# Side-chain replacements in an antibody Fv against an acyl carrier protein

The starting design is an antibody Fv modelled against an acyl carrier protein from Roseobacteraceae.

Target sequence: MTESEVWQRLTSVFQDVFEDDEITLSPETTAEAIEDWDSLTNIQLLIAIEKAFPGLQFSTGEVANLQNVGDLVSAIIKRVAT

Starting design: VH: EVQLVQSGAEVKKPGSSVKVSCKASGGSLRSLVISWVRQAPGQGLEWMGVIAVKRGTTNYAQKFQGRVTITADESTSTAYMELSSLRSEDTAVYYCARETTIFFFLFIDYWGQGTLVTVSS VL: NFMLTQPHSVSESPGKTVTISCTRSSGIGILFGLQWYQQRPGSAPTTVIYEGTIRFSGVPDRFSGSIDSSSNSASLTISGLKTEDEADYYCQSIDRDTIGLVFGGGTKLTVL

Predicted structure:
């Protein structure tokens, strides 16, 4: 799975969860960039990401290492490549 | 600094209802989400439910489904928890707590002072 | 639905180290969204550790959290114990199926 395919699929997941087709992502994107990103949508978003990338599952310790969408994309590539 | 200020202590009779308020103020109030947690005397913490204040979206613990109603007023940054059909075992301190996120970090950062609800005949 | 198991009580002398465990009950799930809270008598809880290992703002570095994925458990370690650390400590996780909070039963720490 290419990095470009990861970005494209991830963007679709964000747009679906937040019900906003105009959402775009960059490596620097954090929760403050999206108005409706709160603790409830955060859990929904993480679960939706795991479903969109089979074999991906984040535990509490692993989430602590993610600071932005760039980190998330890197983690996805690492896990789906293996 | 964010503060959560709850309404005062209440004494209620069995079979009645109680409504506790929780007003958030100060600091950055981005996308306010309020959980309600209770603690019976000498007991642990028990989650009751949560509301995303802006969207009005709620999620209730199964134990309280049908008895708890959580509402909010976005314009005043206030959440409300109403518990109906009160019994003596509902005697507890009721806390509101703000849930927050930093990217995927999800945690409670502030707790209200607590509201004692006593149910007695 | 799952439970988080904590020891009912632990005690240790000032200056020593204590570890409080939190174990998710058996089943198909992993620890997710793990927090630790401190509650002094008569007070509201306060957040000590979030996401298993990160200290909340203002928490002394003698408080630390750890995760053991193989045993589906977490630990809160308090070194250099002070009498002010005497409190109840609760772990909390998130149920991914219900998107609800699950609290451990709590641990009473006594500093002798």
């Amino acid at each position: 799975m290419t990095e470009s395919e990861v970005w494209q699929r991830l963007t679709s997941v964000f747009q679906d969860v937040f019900e906003d087709d105009e959402i775009t992502l960059s490596p620097e994107t954090t929760a403050e960039a999206i108005e409706d990103w709160d603790s409830l949508t955060n859990i929904q978003l993480l679960i939706a990401i795991e479903k969109a990338f089979p074999g991906l599952q984040f535990s509490t310790g692993e989430v602590a290492n993610l600071q932005n969408v760039g980190d998330l994309v890197s983690a996805i590539i690492k896990r789906v490549a293996t | 600094e964010v503060q959560l200020v709850q309404s005062g202590a209440e004494v209620k009779k069995p079979g009645s209802s109680v409504k506790v308020s929780c007003k958030a103020s100060g600091g950055s109030l981005r996308s306010l989400v309020i959980s309600w947690v209770r603690q019976a005397p000498g007991q642990g913490l028990e989650w009751m439910g949560v509301i995303a204040v802006k969207r009005g979206t709620t999620n209730y613990a199964q134990k309280f489904q049908g008895r708890v109603t959580i509402t909010a007023d976005e314009s005043t940054s206030t959440a409300y928890m109403e518990l109906s059909s009160l019994r003596s075992e509902d005697t507890a301190v009721y806390y509101c707590a703000r849930e927050t996120t930093i990217f995927f970090f999800l945690f409670i950062d502030y707790w209200g002072q607590g509201t004692l609800v006593t149910v007695s005949s | 639905n799952f439970m988080l198991t904590q020891p009912h009580s632990v005690s240790e002398s000032p200056g020593k180290t204590v570890t409080i465990s939190c174990t998710r009950s058996s089943g198909i799930g992993i620890l997710f969204g793990l927090q630790w809270y401190q509650q002094r008598p008569g007070s509201a809880p306060t957040t000590v550790i979030y996401e298993g290992t990160i200290r909340f703002s203002g928490v002394p570095d003698r408080f630390s959290g750890s995760i053991d994925s193989s045993s589906n458990s977490a630990s809160l370690t308090i070194s250099g114990l002070k009498t002010e650390d005497e409190a109840d400590y609760y772990c909390q996780s998130i149920d991914r199926d219900t998107i609800g909070l699950v609290f451990g039963g709590g641990t009473k720490l006594t500093v002798l």

All structures and binding effects here are computed, not measured. Numbering is sequential along each chain. Binder residues are labelled heavy or light, and unlabelled residues belong to the target.

From CDR-H3, heavy Phe103 and heavy Phe104 lie against a largely hydrophobic patch around Trp37 and Leu66. Heavy Lys54 and heavy Arg55 form salt bridges with Glu35 and Asp38, respectively. The light chain gathers around Thr60, to which light Glu51 hydrogen-bonds, while light Arg96 pairs with Glu50.

Each mutant is built on and compared with the incumbent, the best design so far.

## Heavy Val33 to Leu

Replacing heavy Val33 with Leu is predicted to diminish binding. In CDR-H1, valine rests on Asp38, whereas the longer leucine also reaches Ser39 and Leu40. Meanwhile, heavy Thr101 loses its hydrogen bond to Asn42, so the added bulk may disturb the neighbouring loop.

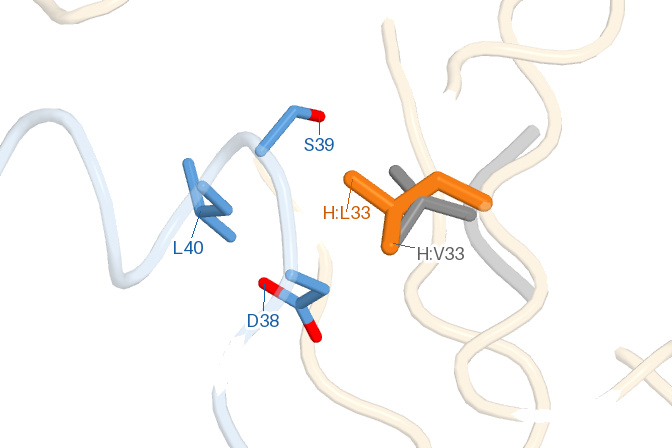
Heavy Val33 to Leu beside Asp38, Ser39 and Leu40, with the old side chain gray, the new one orange and target residues blue. Dashes in these pictures mark polar contacts in a single prediction; the description keeps to bonds found in a majority of the models.

## Heavy Phe103 to Leu

Heavy Phe103 to Leu is predicted to be tolerated, and the incumbent stays. Leucine keeps only Thr30 and Gln67 from the ring's broad footprint, and the backbone hydrogen bond to Asn42 disappears. The ring's contacts apparently contribute less than their extent suggests.

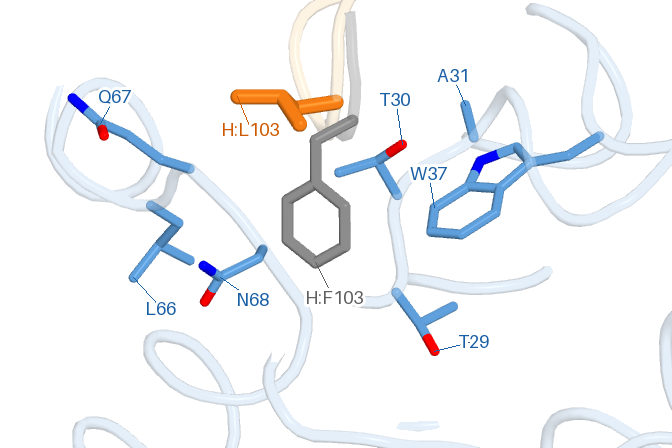
Heavy Phe103 to Leu near Thr30, Trp37, Leu66 and Gln67.

## Heavy Lys54 to Arg

With heavy Lys54 changed to Arg, the mutant ranks about level and is set aside. This CDR-H2 position keeps its salt bridge to Glu35 and adds one to Asp36. Extra charge pairing may bring little because charged groups must shed water to meet.

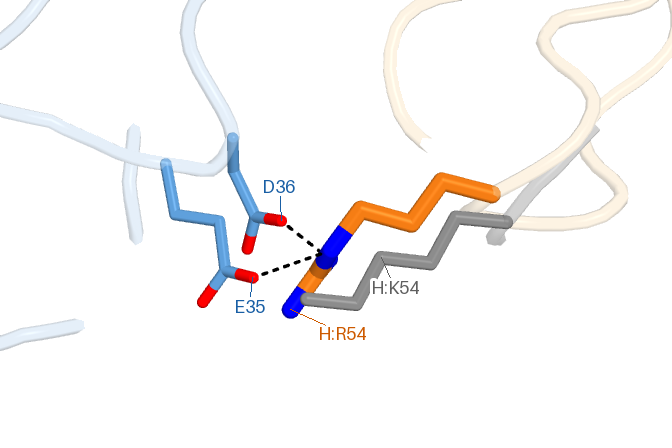
Heavy Lys54 to Arg beside Glu35 and Asp36.

## Heavy Arg30 to Leu

The predicted effect of heavy Arg30 to Leu is neutral, so arginine remains. It only grazes the stretch around Ile34 and Glu35 from CDR-H1, and leucine makes no lasting contact. There seems to be little to lose here.

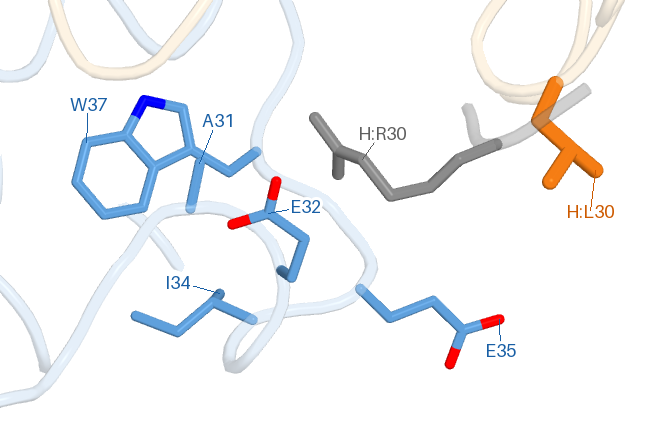
Heavy Arg30 to Leu near Glu32, Ile34 and Glu35.

## Heavy Phe105 to Leu, light Gly52 to Gln, light Arg96 to Lys

Together, heavy Phe105 to Leu, light Gly52 to Gln and light Arg96 to Lys rank lower than the incumbent. Leucine retains Ala64 but leaves Val63, while glutamine gains a hydrogen bond to Thr60. Lysine preserves the Glu50 salt bridge but lacks arginine's bond to the Phe58 backbone. Other hydrogen bonds to Asn42 and Thr60 also go, and no single replacement can be blamed.

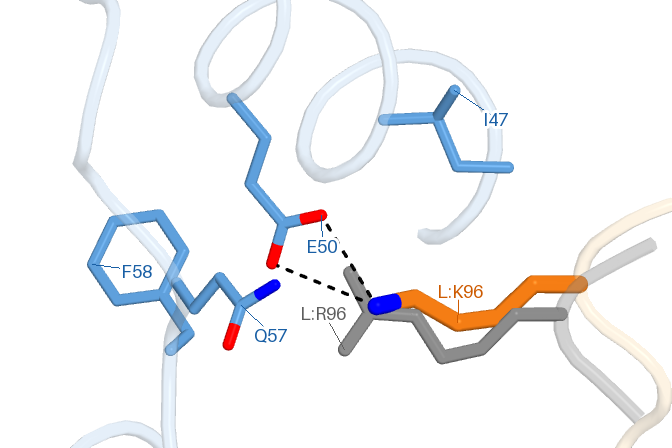
Light Arg96 to Lys among Ile47, Glu50, Gln57 and Phe58.

## Heavy Thr101 to Val

Heavy Thr101 to Val is predicted to boost binding, and this mutant becomes the incumbent. The CDR-H3 threonine hydrogen-bonds to Asn42. Valine, with a methyl in place of the hydroxyl, instead nestles against Ala31, Trp37, Asp38 and Asn42.

Nearby, heavy Phe104 gains Asn68 and Val69 as heavy Phe103 withdraws from Trp37, Leu66 and Asn68. A nonpolar side chain of similar shape probably suits the surface beside Trp37 better, and may help the loop settle.

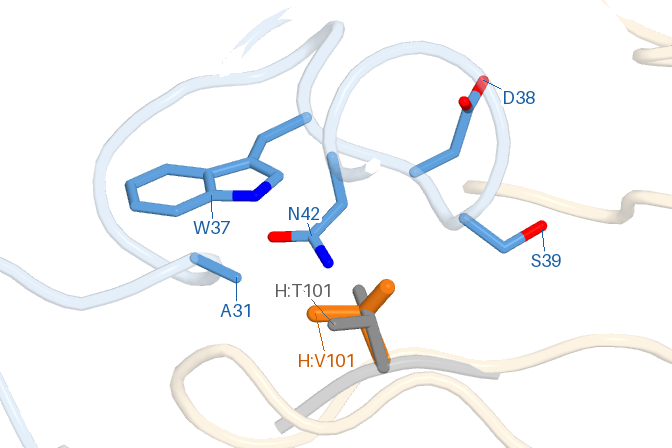
Heavy Thr101 to Val among Ala31, Trp37, Asp38 and Asn42.

## Light Glu51 to Leu

Light Glu51 to Leu is predicted to be severely damaging. The CDR-L2 glutamate hydrogen-bonds to Thr60 and lies against Val63 and Ala64. Leucine touches Thr60 and Ala64 without that bond, and heavy Phe104 loses Asn68 and Val69. A branched, greasy side chain may fit poorly beside the threonine's polar groups.

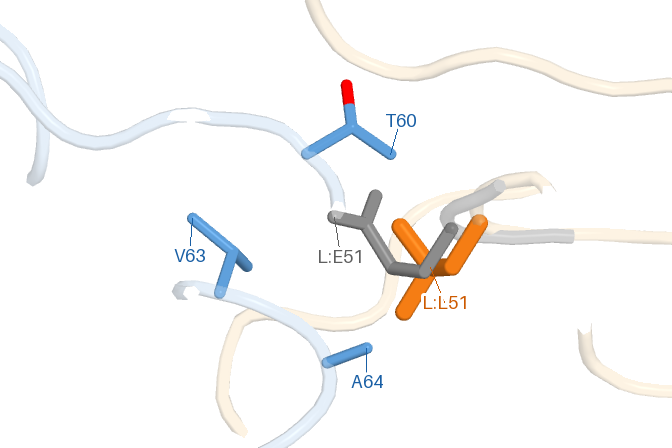
Light Glu51 to Leu beside Thr60, Val63 and Ala64.

## Heavy Arg30 to Ser

Changing heavy Arg30 to Ser leaves the ranking essentially unchanged, and the incumbent stands. Faint contacts with Glu32, Ile34 and Glu35 vanish, as does the bond from heavy Ser31 to the Glu35 backbone. Taken with the leucine result, this suggests a permissive position.

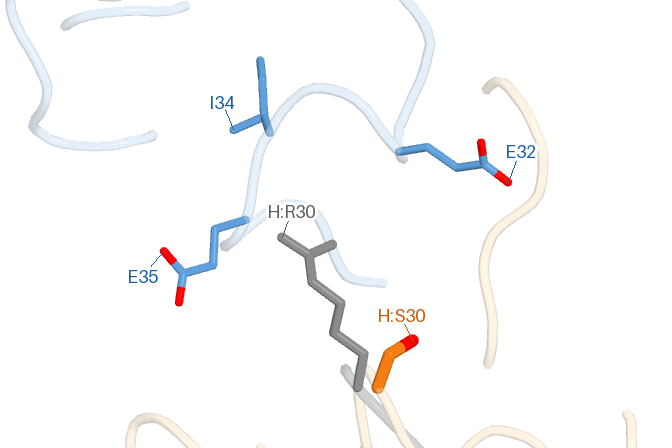
Heavy Arg30 to Ser near Glu32, Ile34 and Glu35.

## Light Gly33 to Gln

Light Gly33 to Gln has a neutral predicted effect and is not kept. Glycine in CDR-L1 only brushes Thr60, while the mutant makes a backbone hydrogen bond to it. Light Glu51 trades its own Thr60 bond for one to the Gly61 backbone, so the rearrangements may roughly cancel.

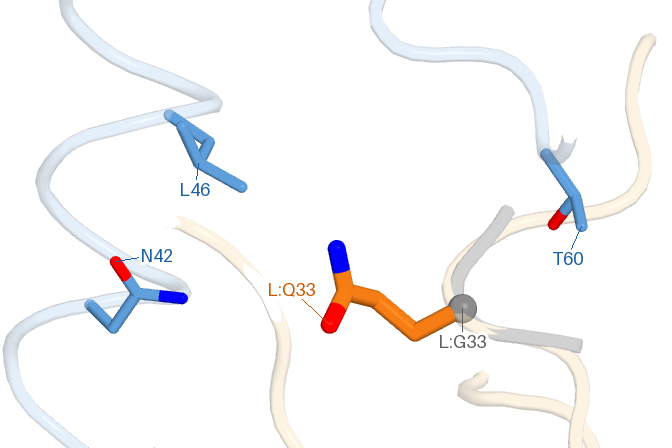
Light Gly33 to Gln with Asn42, Leu46 and Thr60.

## Heavy Leu106 to Thr, light Leu101 to Arg

The predicted effect of heavy Leu106 to Thr with light Leu101 to Arg is positive, and both are carried forward. Threonine keeps leucine's contacts with Ser39 and Ile43 and adds hydrogen bonds to Asn42 and the Ser39 backbone. A hydroxyl plausibly suits this polar part of the helix.

In CDR-L3, arginine just reaches Leu40 and Ile43, where leucine has no stable contact. The contacts point toward threonine as the contributor, but the pair changes together.

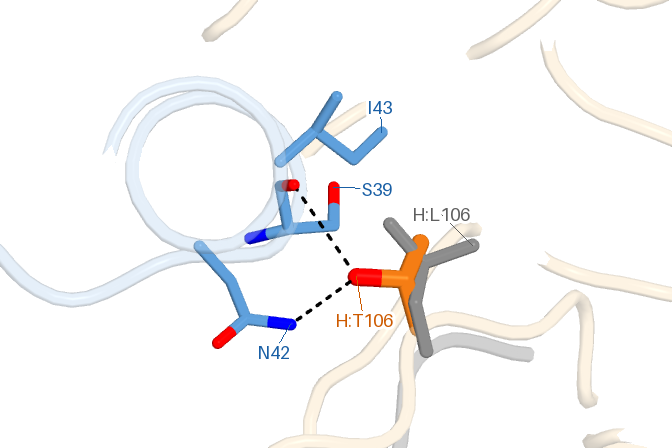
Heavy Leu106 to Thr beside Ser39, Asn42 and Ile43.

## Heavy Phe105 to Ser

Heavy Phe105 to Ser ranks higher and joins the incumbent. The CDR-H3 ring covers Val63, Ala64 and Leu66, whereas serine hardly meets the target. The contacts do not explain the gain, although relief of crowding is one possibility.

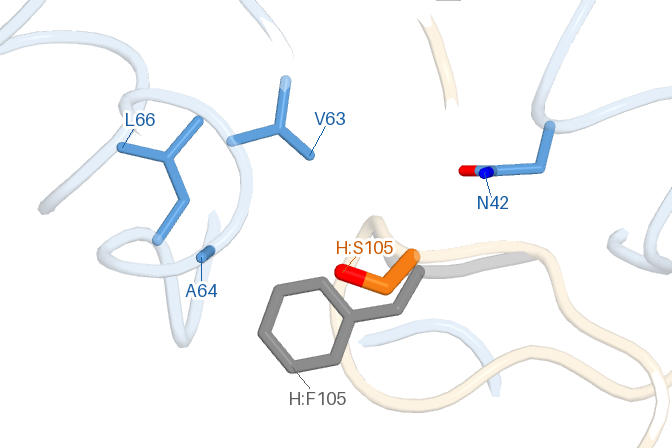
Heavy Phe105 to Ser near Asn42, Val63, Ala64 and Leu66.

## Light Gly29 to Glu

Light Gly29 to Glu is predicted to be tolerated, without displacing the incumbent. Either residue only skims Gln57 from CDR-L1, so the new charge seems to find no partner.

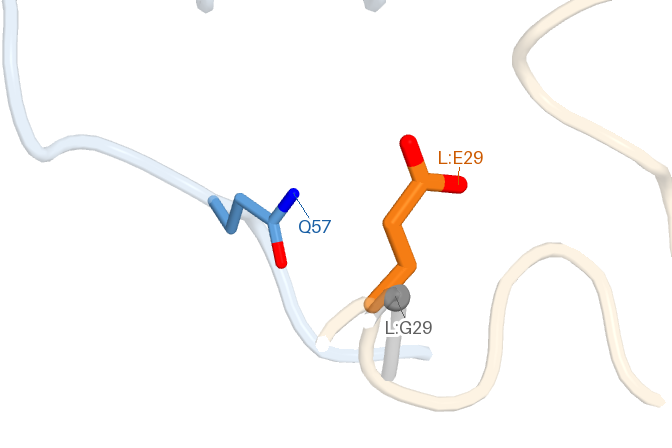
Light Gly29 to Glu near Gln57.

## Heavy Glu99 to Asp, heavy Phe103 to Ser

Combining heavy Glu99 to Asp with heavy Phe103 to Ser gives about the same rank, and neither is retained. The shorter acid still engages Ser39, now through a backbone hydrogen bond. Serine touches Gln67, the ring's only remaining partner, which again suggests that this aromatic group is dispensable.

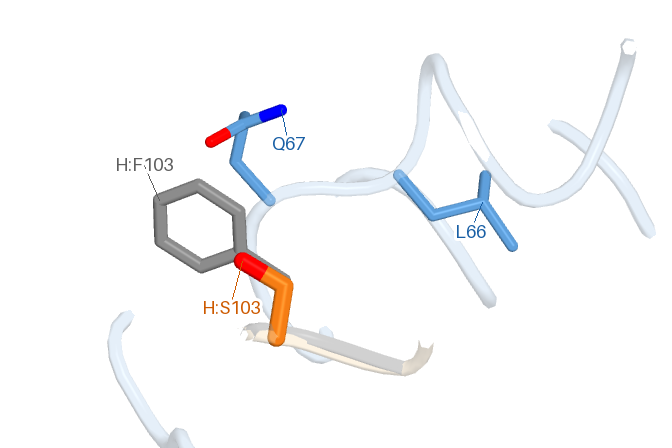
Heavy Phe103 to Ser beside Leu66 and Gln67.

## Light Glu51 to Leu in the current incumbent

In this background, light Glu51 to Leu again has a strongly negative predicted effect. Leucine maintains packing against Thr60, Val63 and Ala64, but both this position and light Leu34 lose hydrogen bonds to Thr60. Light Leu31 gains one, evidently without compensating. The repeat strengthens the inference that leucine is a poor match here.

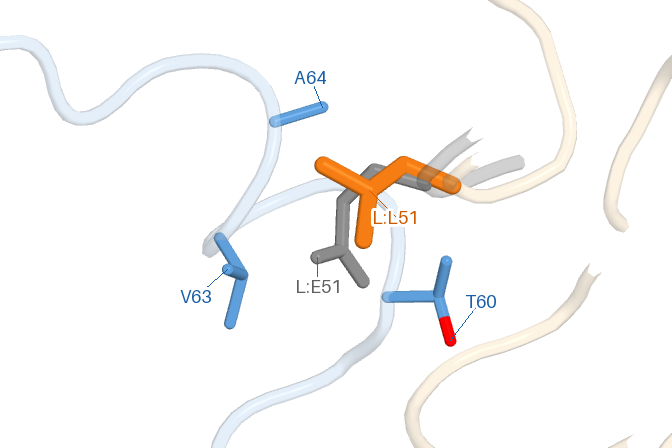
Light Glu51 to Leu with Thr60, Val63 and Ala64.

## Light Phe32 to Asn, light Gly52 to Lys, light Arg96 to Lys

A mutant carrying light Phe32 to Asn, light Gly52 to Lys and light Arg96 to Lys ranks lower. The small, polar asparagine gives up the ring's hold on Ile43, Leu46 and Ile47. Light Lys96 keeps the Glu50 salt bridge but loses Gln57 and the Phe58 backbone, while light Lys52 bonds to the backbones of Phe58 and Thr60. Uncovering the hydrophobic helix face is a plausible cost, though it is not tested alone.

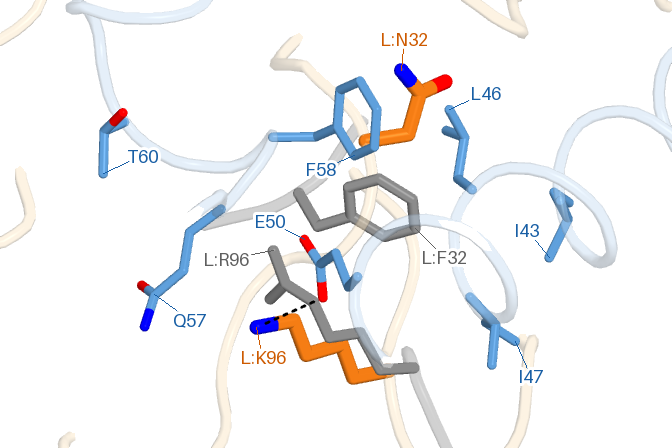
Light Arg96 to Lys and light Phe32 to Asn near Ile43, Leu46, Ile47, Glu50 and Phe58.

## Heavy Thr106 to Leu, light Leu34 to Ile

Heavy Thr106 to Leu plus light Leu34 to Ile is predicted to diminish binding. Restoring leucine preserves its packing but removes the hydrogen bonds to Ser39 and Asn42. In CDR-L1, isoleucine loses the backbone bond to Thr60 and most contact with it. Either could matter, but the result fits a preference for a hydroxyl at heavy position 106.

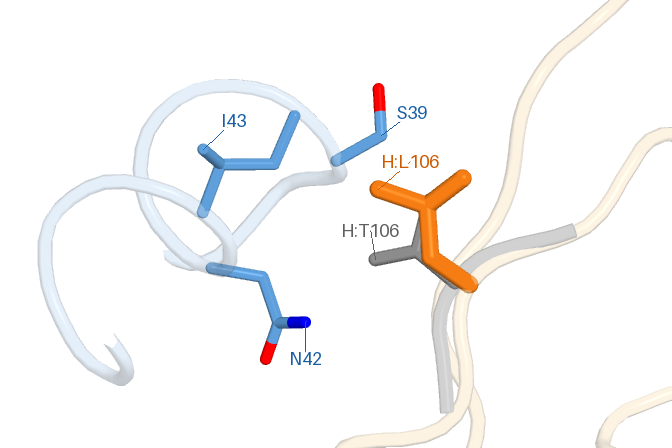
Heavy Thr106 to Leu beside Ser39, Asn42 and Ile43.

## Heavy Ala52 to Phe, heavy Phe104 to Gln, light Glu51 to Asn

With heavy Ala52 to Phe, heavy Phe104 to Gln and light Glu51 to Asn, the design ranks far lower. The new CDR-H2 ring settles against Asp38 and Leu40, which alanine scarcely reaches. Glutamine keeps Leu46 and the backbone bond to Asn42 but abandons Trp37, Leu66, Asn68, Val69 and Leu72. Asparagine retains only Ala64. Vacating the hydrophobic patch is a likely cause, though the other replacements may contribute.

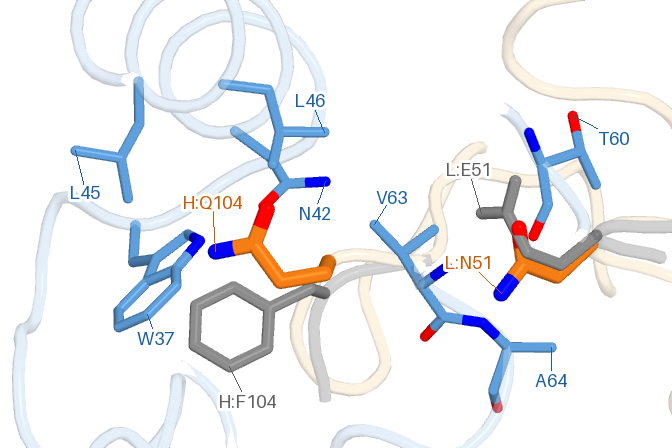
Heavy Phe104 to Gln and light Glu51 to Asn with Trp37, Asn42, Leu46, Thr60 and Ala64.

## Heavy Phe103 to Gly, heavy Thr106 to Ser, light Glu51 to Ser

The combination of heavy Phe103 to Gly, heavy Thr106 to Ser and light Glu51 to Ser is predicted to be advantageous and becomes the incumbent. Glycine leaves only a faint contact with Gln67, and heavy Ser106 preserves threonine's packing and hydrogen bonds. Light Ser51 touches just Ala64, giving up the Thr60 bond.

That bond is therefore not essential in this background, and leucine's penalty may owe more to nonpolar bulk. The contacts do not show which replacement brings the gain.

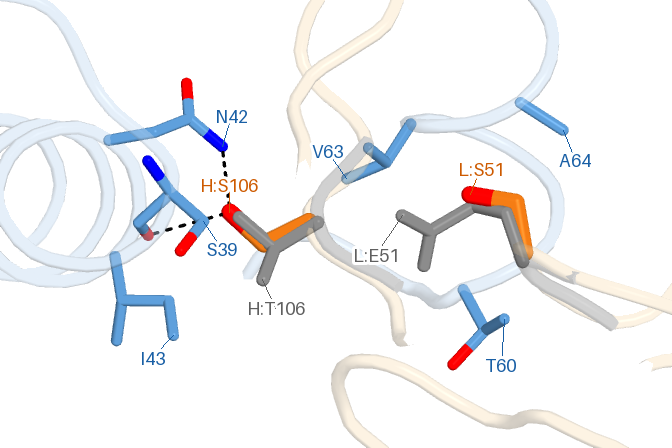
Light Glu51 to Ser and heavy Thr106 to Ser with Ser39, Asn42, Ile43, Thr60 and Ala64.

## The final design

This last mutant is the best overall and ranks far higher than the start. It carries Val101, Gly103, Ser105 and Ser106 in the heavy chain, and Ser51 and Arg101 in the light chain. Its interface is predicted with confidence.

Final design: VH: EVQLVQSGAEVKKPGSSVKVSCKASGGSLRSLVISWVRQAPGQGLEWMGVIAVKRGTTNYAQKFQGRVTITADESTSTAYMELSSLRSEDTAVYYCARETVIGFSSFIDYWGQGTLVTVSS VL: NFMLTQPHSVSESPGKTVTISCTRSSGIGILFGLQWYQQRPGSAPTTVIYSGTIRFSGVPDRFSGSIDSSSNSASLTISGLKTEDEADYYCQSIDRDTIGRVFGGGTKLTVL

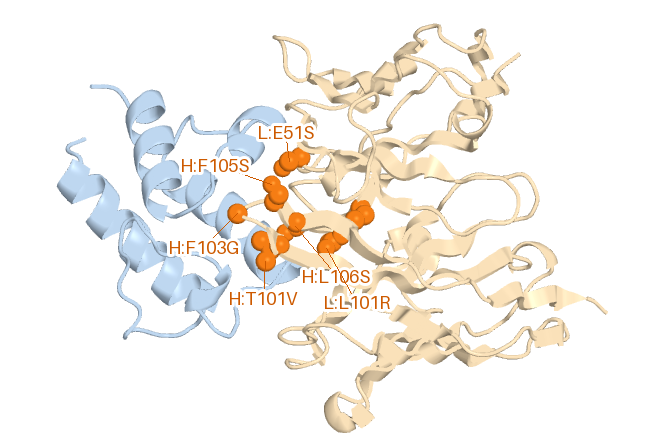
The final complex, with the target pale blue, the binder pale orange and side chains that differ from the start as orange spheres.

## What this target wants from a binder

In CDR-H3, the predictions favor a compact nonpolar residue at heavy 101, beside Asp38 and Asn42, and serine over phenylalanine at heavy 105. Single replacements support both. Evidence from combined replacements favors an aromatic anchor at heavy 104, against Trp37, Leu46 and Leu66, and a small hydroxyl side chain at heavy 106 for Ser39 and Asn42.

Combined replacements also suggest keeping light Phe32 on the hydrophobic helix face and light Arg96 between Glu50 and the Phe58 backbone. Light 51 accommodates glutamate or, in the final combination, serine. Heavy 30 and heavy 103 accept varied side chains.

The predictions argue most clearly against leucine at light 51, and also against leucine at heavy 33. More tentatively, they discourage polar substitutes for heavy Phe104 and light Phe32.